Designing a minibinder against a gpW family head-tail joining protein

The starting design is a helical minibinder of 92 residues. It sits across a helical face and a loop of its target, a gpW family head-tail joining protein from Rhodopseudomonas. Every structure and binding outcome here comes from computational prediction, not measurement.

Target sequence: MANLIVINGVSVDLDEPCAVVAALKRAEMEITLGGGVIAARFEDHEVSWTAANLSRLQDMIADYERKCAAAQGLRTRYAKRLRFVR

Starting binder sequence: SNAFDLDYNSPKAIKAFFQGIYDRRGEEALLSAIYVMARFKDDEEVFENLMKAFLEIVGIDPANFDITEDEMEAYYDGKASKFVNSILRKVQ

This is the structural model for those sequences.
Amino acid sequence: MANLIVINGVSVDLDEPCAVVAALKRAEMEITLGGGVIAARFEDHEVSWTAANLSRLQDMIADYERKCAAAQGLRTRYAKRLRFVR
Amino acid sequence: SNAFDLDYNSPKAIKAFFQGIYDRRGEEALLSAIYVMARFKDDEEVFENLMKAFLEIVGIDPANFDITEDEMEAYYDGKASKFVNSILRKVQ
């Protein structure tokens, strides 16, 4: 039925990967700017993130970004060298 | 102040906010915060504005700095450590 995860107190449907990305990115920014601990809970399982293991959150974000893009039928962005103009 | 409400089309506003991060926590923390915010906003112009601000804060003329295709791929793929460490090596 519902496939819900609670991220930092916000309930999100795991089958809606774009919503998951938005919630995870907000958590990432809160940890990056303010530190502390952010928790996510799925059923009886809980995971938490701090600055010390932020890379695990970042990996999860990247995974869900791919799922979000696939759900929308979007292509991977073209990577191009970036030069700044005077 | 609140990074979520910052005007990311204003170089002055960006620099004012992120200068504080640099002053308190140094260039790695600054670039990490810039990376995270750029990915959150998911807007190429915002990314360019944030990276320009980073370079100016650390004392590099943006016109003399390139972000390679490999670094941009790391950025779009969400490979934070690869992107941040590659950029930091180039600004030392």
């Amino acid at each position: 039925m519902a496939n819900l995860i609670v991220i930092n107190g916000v309930s999100v449907d795991l089958d809606e990967p774009c919503a998951v990305v938005a919630a995870l990115k907000r958590a990432e920014m809160e940890i990056t700017l303010g530190g502390g601990v952010i928790a996510a809970r799925f059923e009886d399982h809980e995971v938490s993130w701090t600055a010390a293991n932020l890379s695990r959150l970042q990996d999860m974000i990247a995974d869900y970004e791919r799922k979000c893009a696939a759900a929308q039928g979007l292509r991977t962005r073209y990577a191009k060298r970036l030069r700044f103009v005077r | 102040s609140n990074a979520f409400d910052l005007d990311y089309n204003s170089p002055k506003a960006i620099k004012a906010f992120f200068q504080g991060i640099y002053d308190r926590r140094g260039e790695e923390a600054l670039l990490s915060a810039i990376y995270v915010m750029a990915r959150f906003k998911d807007d190429e112009e915002v990314f360019e504005n944030l990276m320009k601000a980073f370079l100016e804060i650390v004392g590099i003329d943006p016109a003399n700095f390139d972000i390679t295709e490999d670094e941009m791929e790391a950025y779009y793929d969400g490979k934070a450590s690869k992107f941040v460490n590659s950029i930091l090596r180039k600004v030392q």

The binder's Phe4, Val36, Met37 and Phe40 lie against the target's helical face between Lys25 and Thr32. Its third helix, fourth helix and connecting loop gather around the target's loop residues Leu82 and Phe84, while its acidic side chains pair with nearby target arginines. Each step swaps binder residues in the parent sequence, meaning the best design so far.

1. Glutamate 69 to aspartate shortens a fourth-helix side chain that rests on the target's Lys80 and Arg81. Introducing it is predicted to leave binding intact, and the parent sequence stays. Asp69 finds no steady partner, and the binder shifts, bringing its Ala3 against the target's Met29 and Glu30. Gains and losses may cancel.

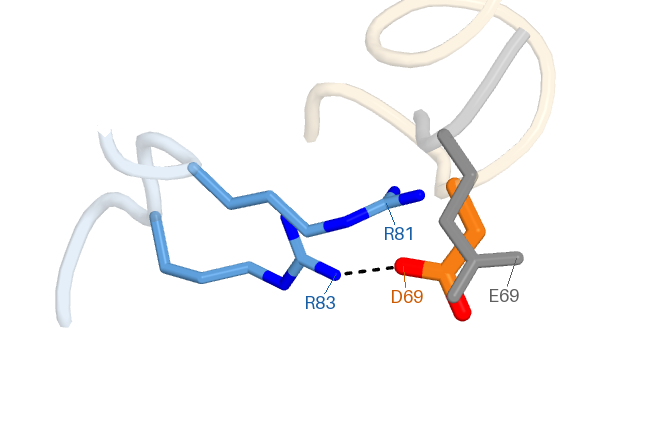
Glutamate 69 to aspartate near the target's Arg81 and Arg83, with the old side chain gray, the new one orange and target residues blue. Throughout, dashed lines are the polar contacts of just the one model drawn; the description keeps to bonds found in a majority of the models.

2. This step combines arginine 39 to glutamate, phenylalanine 40 to leucine, asparagine 64 to serine and isoleucine 67 to tryptophan. Arg39 bonds to the target's Lys25 and Glu65, Phe40 covers its Lys25 and Arg26, Asn64 grazes its Arg86, and Ile67 holds its Leu82 and Phe84. Computationally, this binder compares very unfavorably with the parent sequence and is dropped. No reliable pose emerges. Reversing a charge opposite the target's Glu65 could hurt, as could a bulky tryptophan, but their effects cannot be separated.

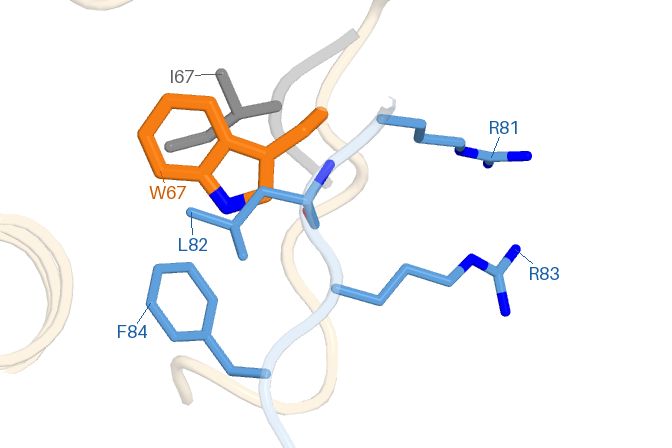
Isoleucine 67 to tryptophan, overlaid on the parent pose beside the target's Leu82 and Phe84.

3. Alanine 33 to tryptophan enlarges a second-helix residue that only brushes the target's Met29, Thr32 and Leu33. The swap is predicted to impair binding severely and is discarded. The model cannot place the binder with confidence. A likely reading is that alanine's small size lets the helices approach closely, leaving no room for an indole ring.

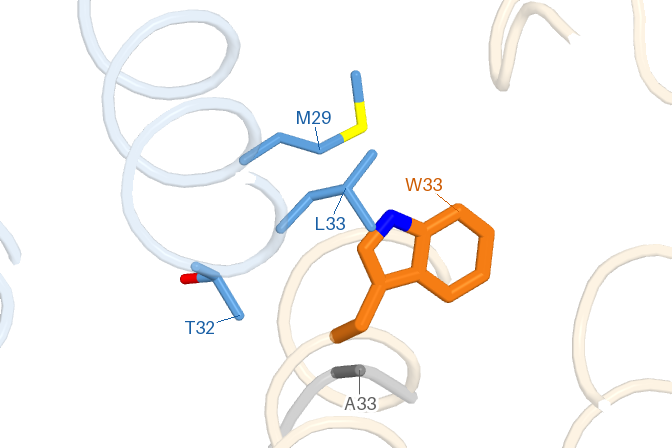
Alanine 33 to tryptophan beside the target's Met29, Thr32 and Leu33.

4. Here the swaps are arginine 39 to lysine, phenylalanine 40 to leucine, proline 62 to lysine and methionine 72 to glutamate. Arg39 and Phe40 meet the target around Lys25, while Pro62 touches its Phe84 and Met72 its Leu82. The predicted verdict is a large loss, so the parent sequence stands. There is no trustworthy pose. Placing charges against the loop's hydrophobic residues may be costly, though Leu40, shared with step 2, is also a suspect.

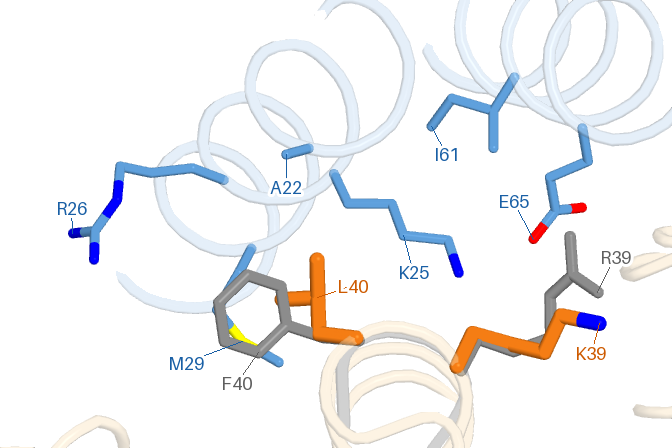
Phenylalanine 40 to leucine and arginine 39 to lysine, overlaid on the parent pose near the target's Lys25, Arg26 and Glu65.

5. Glutamate 73 to phenylalanine alters a fourth-helix residue that scarcely reaches the target's Ala79. Introducing it should leave predicted binding about the same, and it is not kept. Phe73 settles on that alanine, while the binder's Asp66 loses its packing against the target's Arg83. A lone methyl group probably offers the ring little to bury.

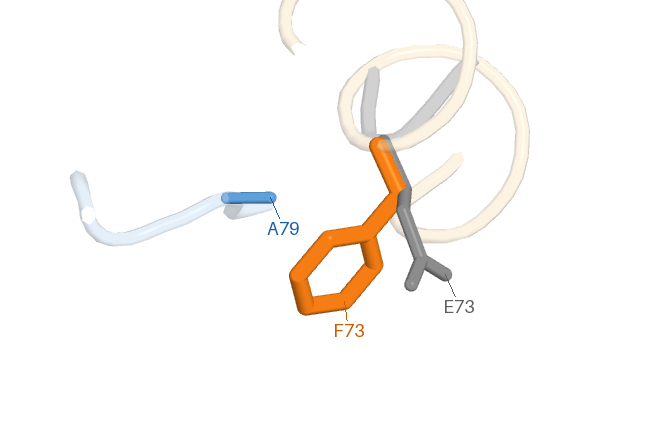
Glutamate 73 to phenylalanine next to the target's Ala79.

6. Asparagine 64 to aspartate adds a negative charge to a loop residue in faint contact with the target's Arg86. Computationally, this binder compares favorably and becomes the parent sequence. Asp64 still only grazes the arginine, while the binder's Glu69 moves onto the target's Ala79 and its Met72 reaches Lys80. With no new salt bridge, longer-range attraction to the basic target loop is a plausible explanation.

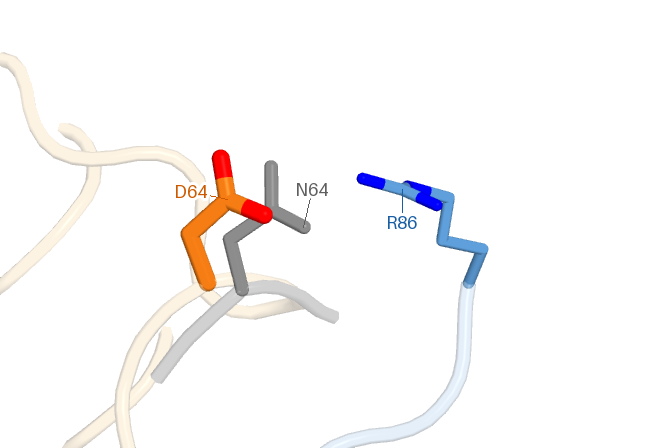
Asparagine 64 to aspartate near the target's Arg86.

7. Lysine 52 to glutamate reverses the charge of a third-helix residue lying against the target's Phe84. It is expected to impair binding and is set aside. Glu52 forms a salt bridge with the target's Arg83, but the pose shifts, and the binder's Asp61, Pro62 and Ala63 let go of the target around Phe84 and Arg86. The new ion pair apparently cannot repay the lost packing.

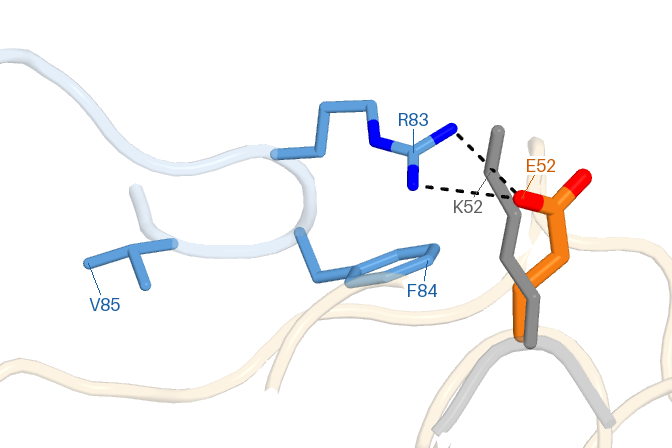
Lysine 52 to glutamate beside the target's Arg83 and Phe84.

8. This step makes tyrosine 35 to leucine, aspartate 42 to glycine, methionine 72 to serine and alanine 80 to leucine. Tyr35 skims the target's Glu28 and Gln58, Asp42 skims its Arg77, Met72 rests on its Lys80 and Leu82, and Ala80 rests on its Gln58. The computed verdict is neutral, and the parent sequence is unchanged. Leu35 and Gly42 make no lasting contact and Leu80 very little, but Ser72 hydrogen-bonds to the backbone of the target's Leu82. These positions seem tolerant, although opposing effects could be hidden.

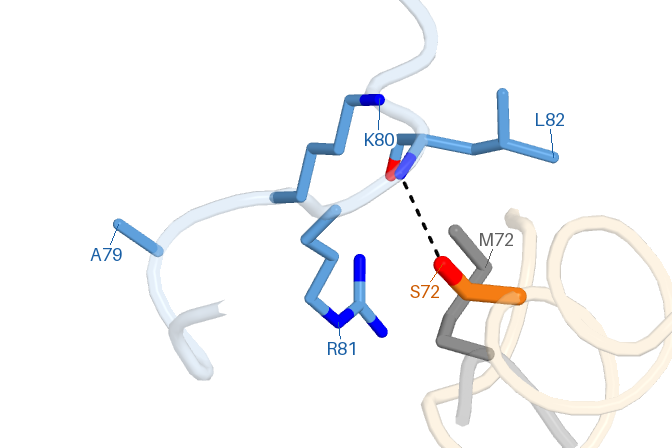
Methionine 72 to serine beside the target's Lys80 and Leu82.

9. The swaps are alanine 13 to glutamate, serine 32 to glutamine, glutamate 48 to arginine and glutamate 69 to aspartate. Ala13 has no steady target contact, Ser32 and Glu48 lightly touch the target's Thr32 and Phe84 respectively, and Glu69 rests on its Ala79. Introducing them is predicted to raise binding, and all are carried forward. In a shifted pose, Arg48 lies across the target's Leu82 and Phe84 and hydrogen-bonds to the Arg83 backbone. Asp69 bonds to the target's Arg81 backbone, while Glu13 and Gln32 add little contact. Arginine's long stem and polar tip plausibly suit this loop, but no variant isolates its contribution.

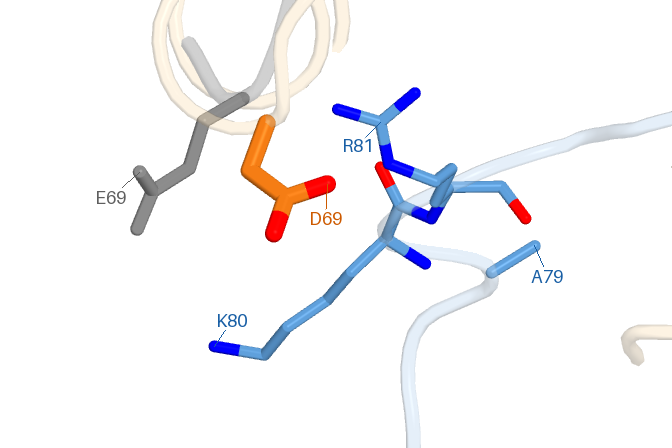
Glutamate 69 to aspartate beside the target's Ala79, Lys80 and Arg81.

10. Lysine 52 to glutamate is tried in the new parent sequence, where Lys52 still leans on the target's Phe84. Computationally, the variant binds less favorably and is dropped. Glu52 hardly reaches the ring, and the binder's Ala63 again leaves the target's Arg86. Both attempts suggest that lysine's longer, positively charged side chain suits the aromatic ring better than a carboxylate does.

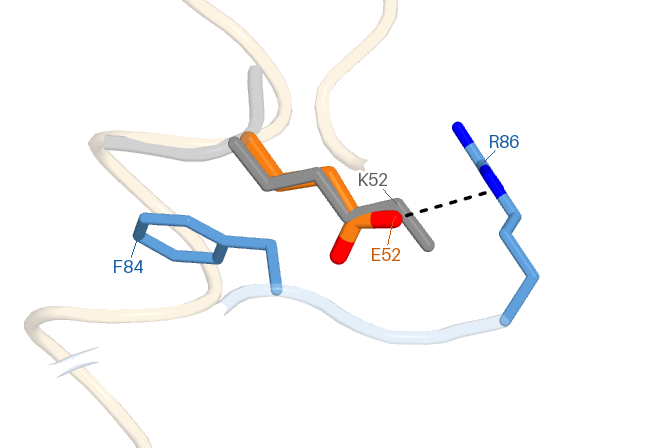
Lysine 52 to glutamate near the target's Phe84 and Arg86.

11. Phenylalanine 18 to leucine trims a first-helix residue that contacts the target's Leu33. This swap is predicted to improve binding, and the variant becomes the parent sequence. Leu18 has no steady target contact. The binder resettles, with its Ala3 on the target's Leu33 and its Phe4 on Met29 and Glu30. The benefit may be indirect, with the smaller side chain letting the binder's N-terminus seat better.

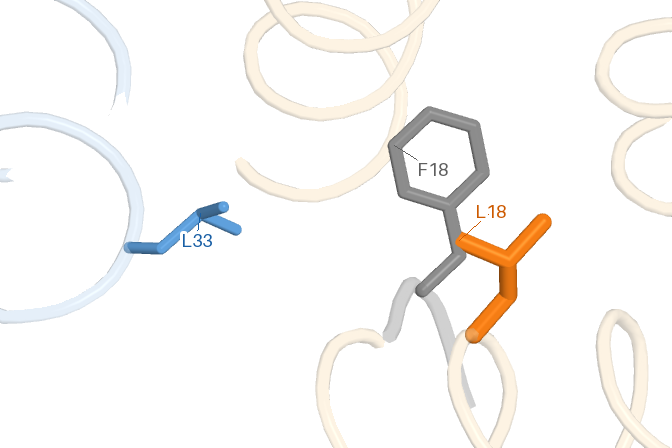
Phenylalanine 18 to leucine near the target's Leu33.

12. This step joins phenylalanine 40 to aspartate, methionine 51 to leucine, phenylalanine 65 to histidine and tyrosine 76 to histidine. Phe40 covers the target's Lys25, Arg26 and Met29, Met51 meets its Phe84, Phe65 skirts its Leu82 through Phe84, and Tyr76 hydrogen-bonds to its Arg77. The predicted verdict is a heavy loss, and none is kept. No dependable pose appears. Trading the Phe40 ring for a small charged group may strip away important packing, though the other swaps could contribute.

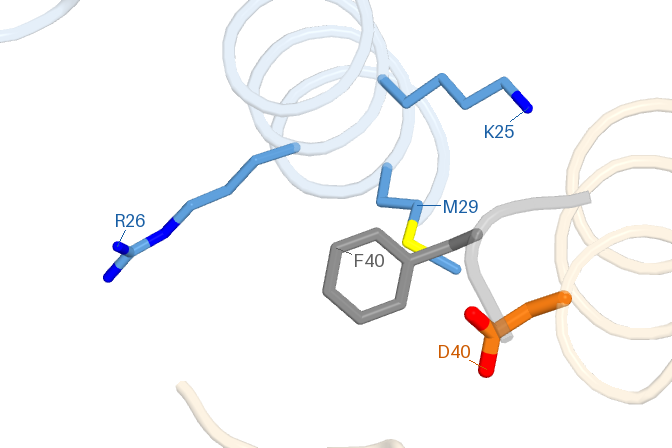
Phenylalanine 40 to aspartate beside the target's Lys25, Arg26 and Met29.

13. Next come alanine 3 to leucine, valine 36 to lysine, aspartate 66 to glutamate and alanine 80 to arginine. Ala3 touches the target's Leu33, Val36 nestles among its Glu28, Met29 and Thr32, Asp66 pairs with its Arg81 and Arg83, and Ala80 grazes its Gln58. Introducing them is predicted to lower binding sharply, so the parent sequence stays. The binder's placement becomes uncertain. A long, charged lysine in Val36's snug site is one possible cause.

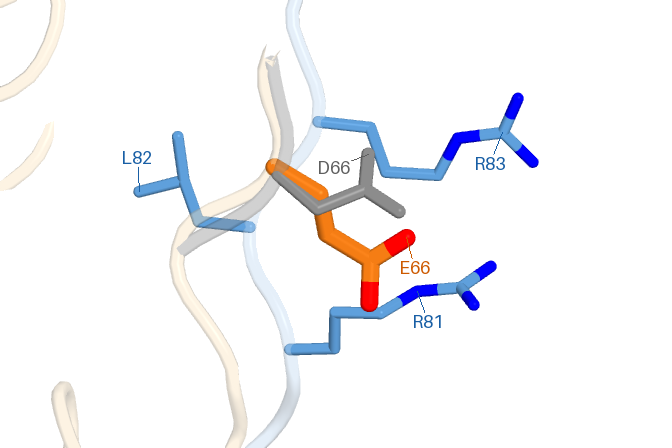
Aspartate 66 to glutamate, overlaid on the parent pose beside the target's Arg81 and Arg83.

14. The swaps here are phenylalanine 47 to methionine, leucine 55 to methionine, isoleucine 67 to tyrosine and tyrosine 76 to glutamine. Phe47, Leu55 and Ile67 together enclose the target's Leu82 and Phe84, and Tyr76 holds its Arg77. Computationally, this binder fares far worse than the parent sequence and is discarded. It yields no convincing pose. The loop may need a closely shaped hydrophobic surface, but no single swap can be blamed.

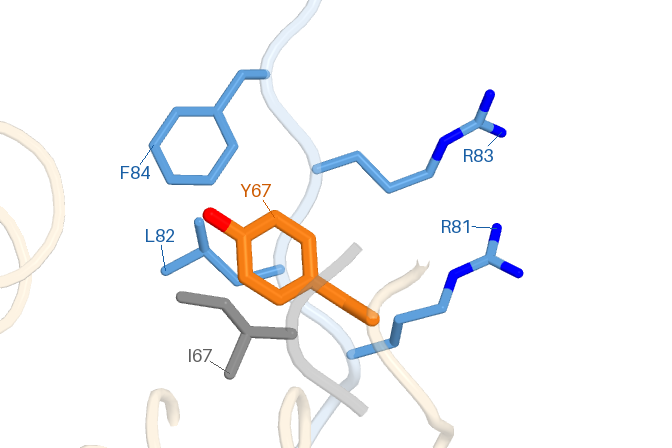
Isoleucine 67 to tyrosine, overlaid on the parent pose beside the target's Leu82 and Phe84.

15. Aspartate 66 to glutamate, now alone, lengthens the loop residue that forms salt bridges with the target's Arg81 and Arg83. It makes little difference to predicted binding and is not adopted. Glu66 lies against both arginines and keeps the bridge to Arg83. Retaining the charge seems sufficient, which points to the other swaps as the likelier trouble in step 13.

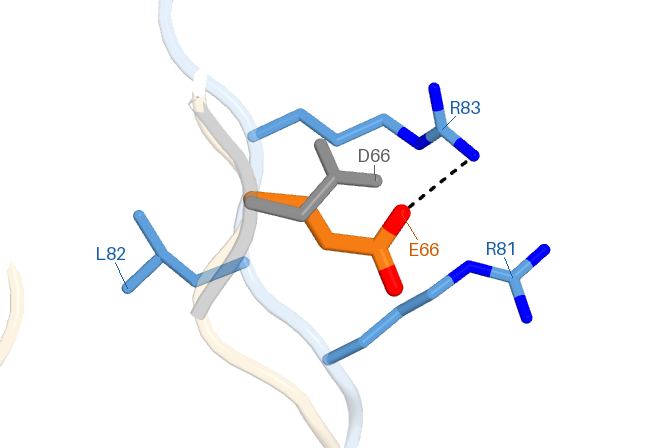
Aspartate 66 to glutamate beside the target's Arg81 and Arg83.

16. Phenylalanine 4 to methionine replaces the N-terminal ring that lies on the target's Arg26, Met29 and Glu30. The computed verdict is a large loss, and Phe4 stays. Met4 keeps touching the target's Arg26 but otherwise moves to Ile7, Asn8 and Ala27, while the binder's Ala3 comes off the target's Leu33. A flat, rigid ring probably anchors this segment better than a flexible chain can.

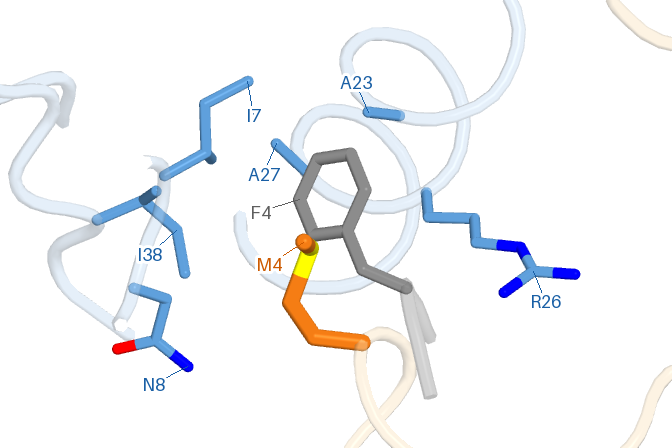
Phenylalanine 4 to methionine near the target's Ile7, Asn8, Arg26 and Ala27.

17. Aspartate 66 to histidine removes the negative charge paired with the target's Arg81 and Arg83. Introducing it is predicted to lower binding greatly, and the parent sequence stands. His66 only brushes Arg83, the salt bridges vanish, and distant contacts with the target's Glu30 and Leu33 also go. Since glutamate is tolerated here, the carboxylate is probably what matters.

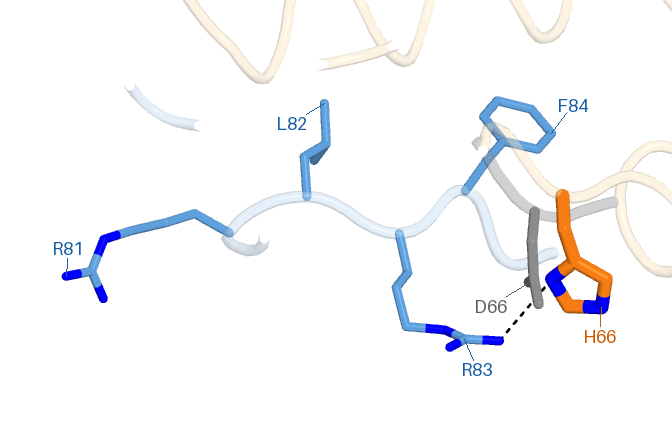
Aspartate 66 to histidine near the target's Arg81 and Arg83.

The best design overall comes from step 11. It carries Glu13, Leu18, Gln32, Arg48, Asp64 and Asp69, has a confidently modelled interface, and is predicted to bind far better than the start.

Final binder sequence: SNAFDLDYNSPKEIKAFLQGIYDRRGEEALLQAIYVMARFKDDEEVFRNLMKAFLEIVGIDPADFDITDDEMEAYYDGKASKFVNSILRKVQ

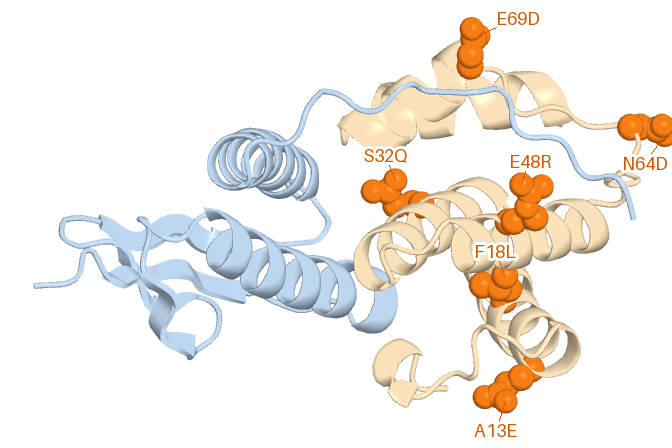
The final complex, with the target pale blue, the binder pale orange and side chains that differ from the start as orange spheres.

The predictions favor a binder that holds both parts of this site. Against the target's helical face around Met29, they favor an aromatic ring at binder position 4, small Ala33, and Leu18 over phenylalanine. Val36, Met37 and Phe40 supply hydrophobic packing there, and Arg39 pairs with the target's Glu65, though none of these is tested alone.

Around the target's Leu82 and Phe84, the favored binder offers hydrophobic Phe47, Met51, Leu55, Pro62 and Ile67, together with the long side chains of Arg48 and Lys52. Its Ile67 backbone bonds to the target's Leu82, and its Tyr76 to Arg77. The target's loop arginines appear to want an acid at binder position 66 and to welcome one at 64.

The models argue against tryptophan at binder position 33, methionine at 4, histidine at 66 and glutamate at 52, and against changing several closely packed residues at once. They favor negative charge near the target's basic loop only where it leaves the packing on Phe84 undisturbed.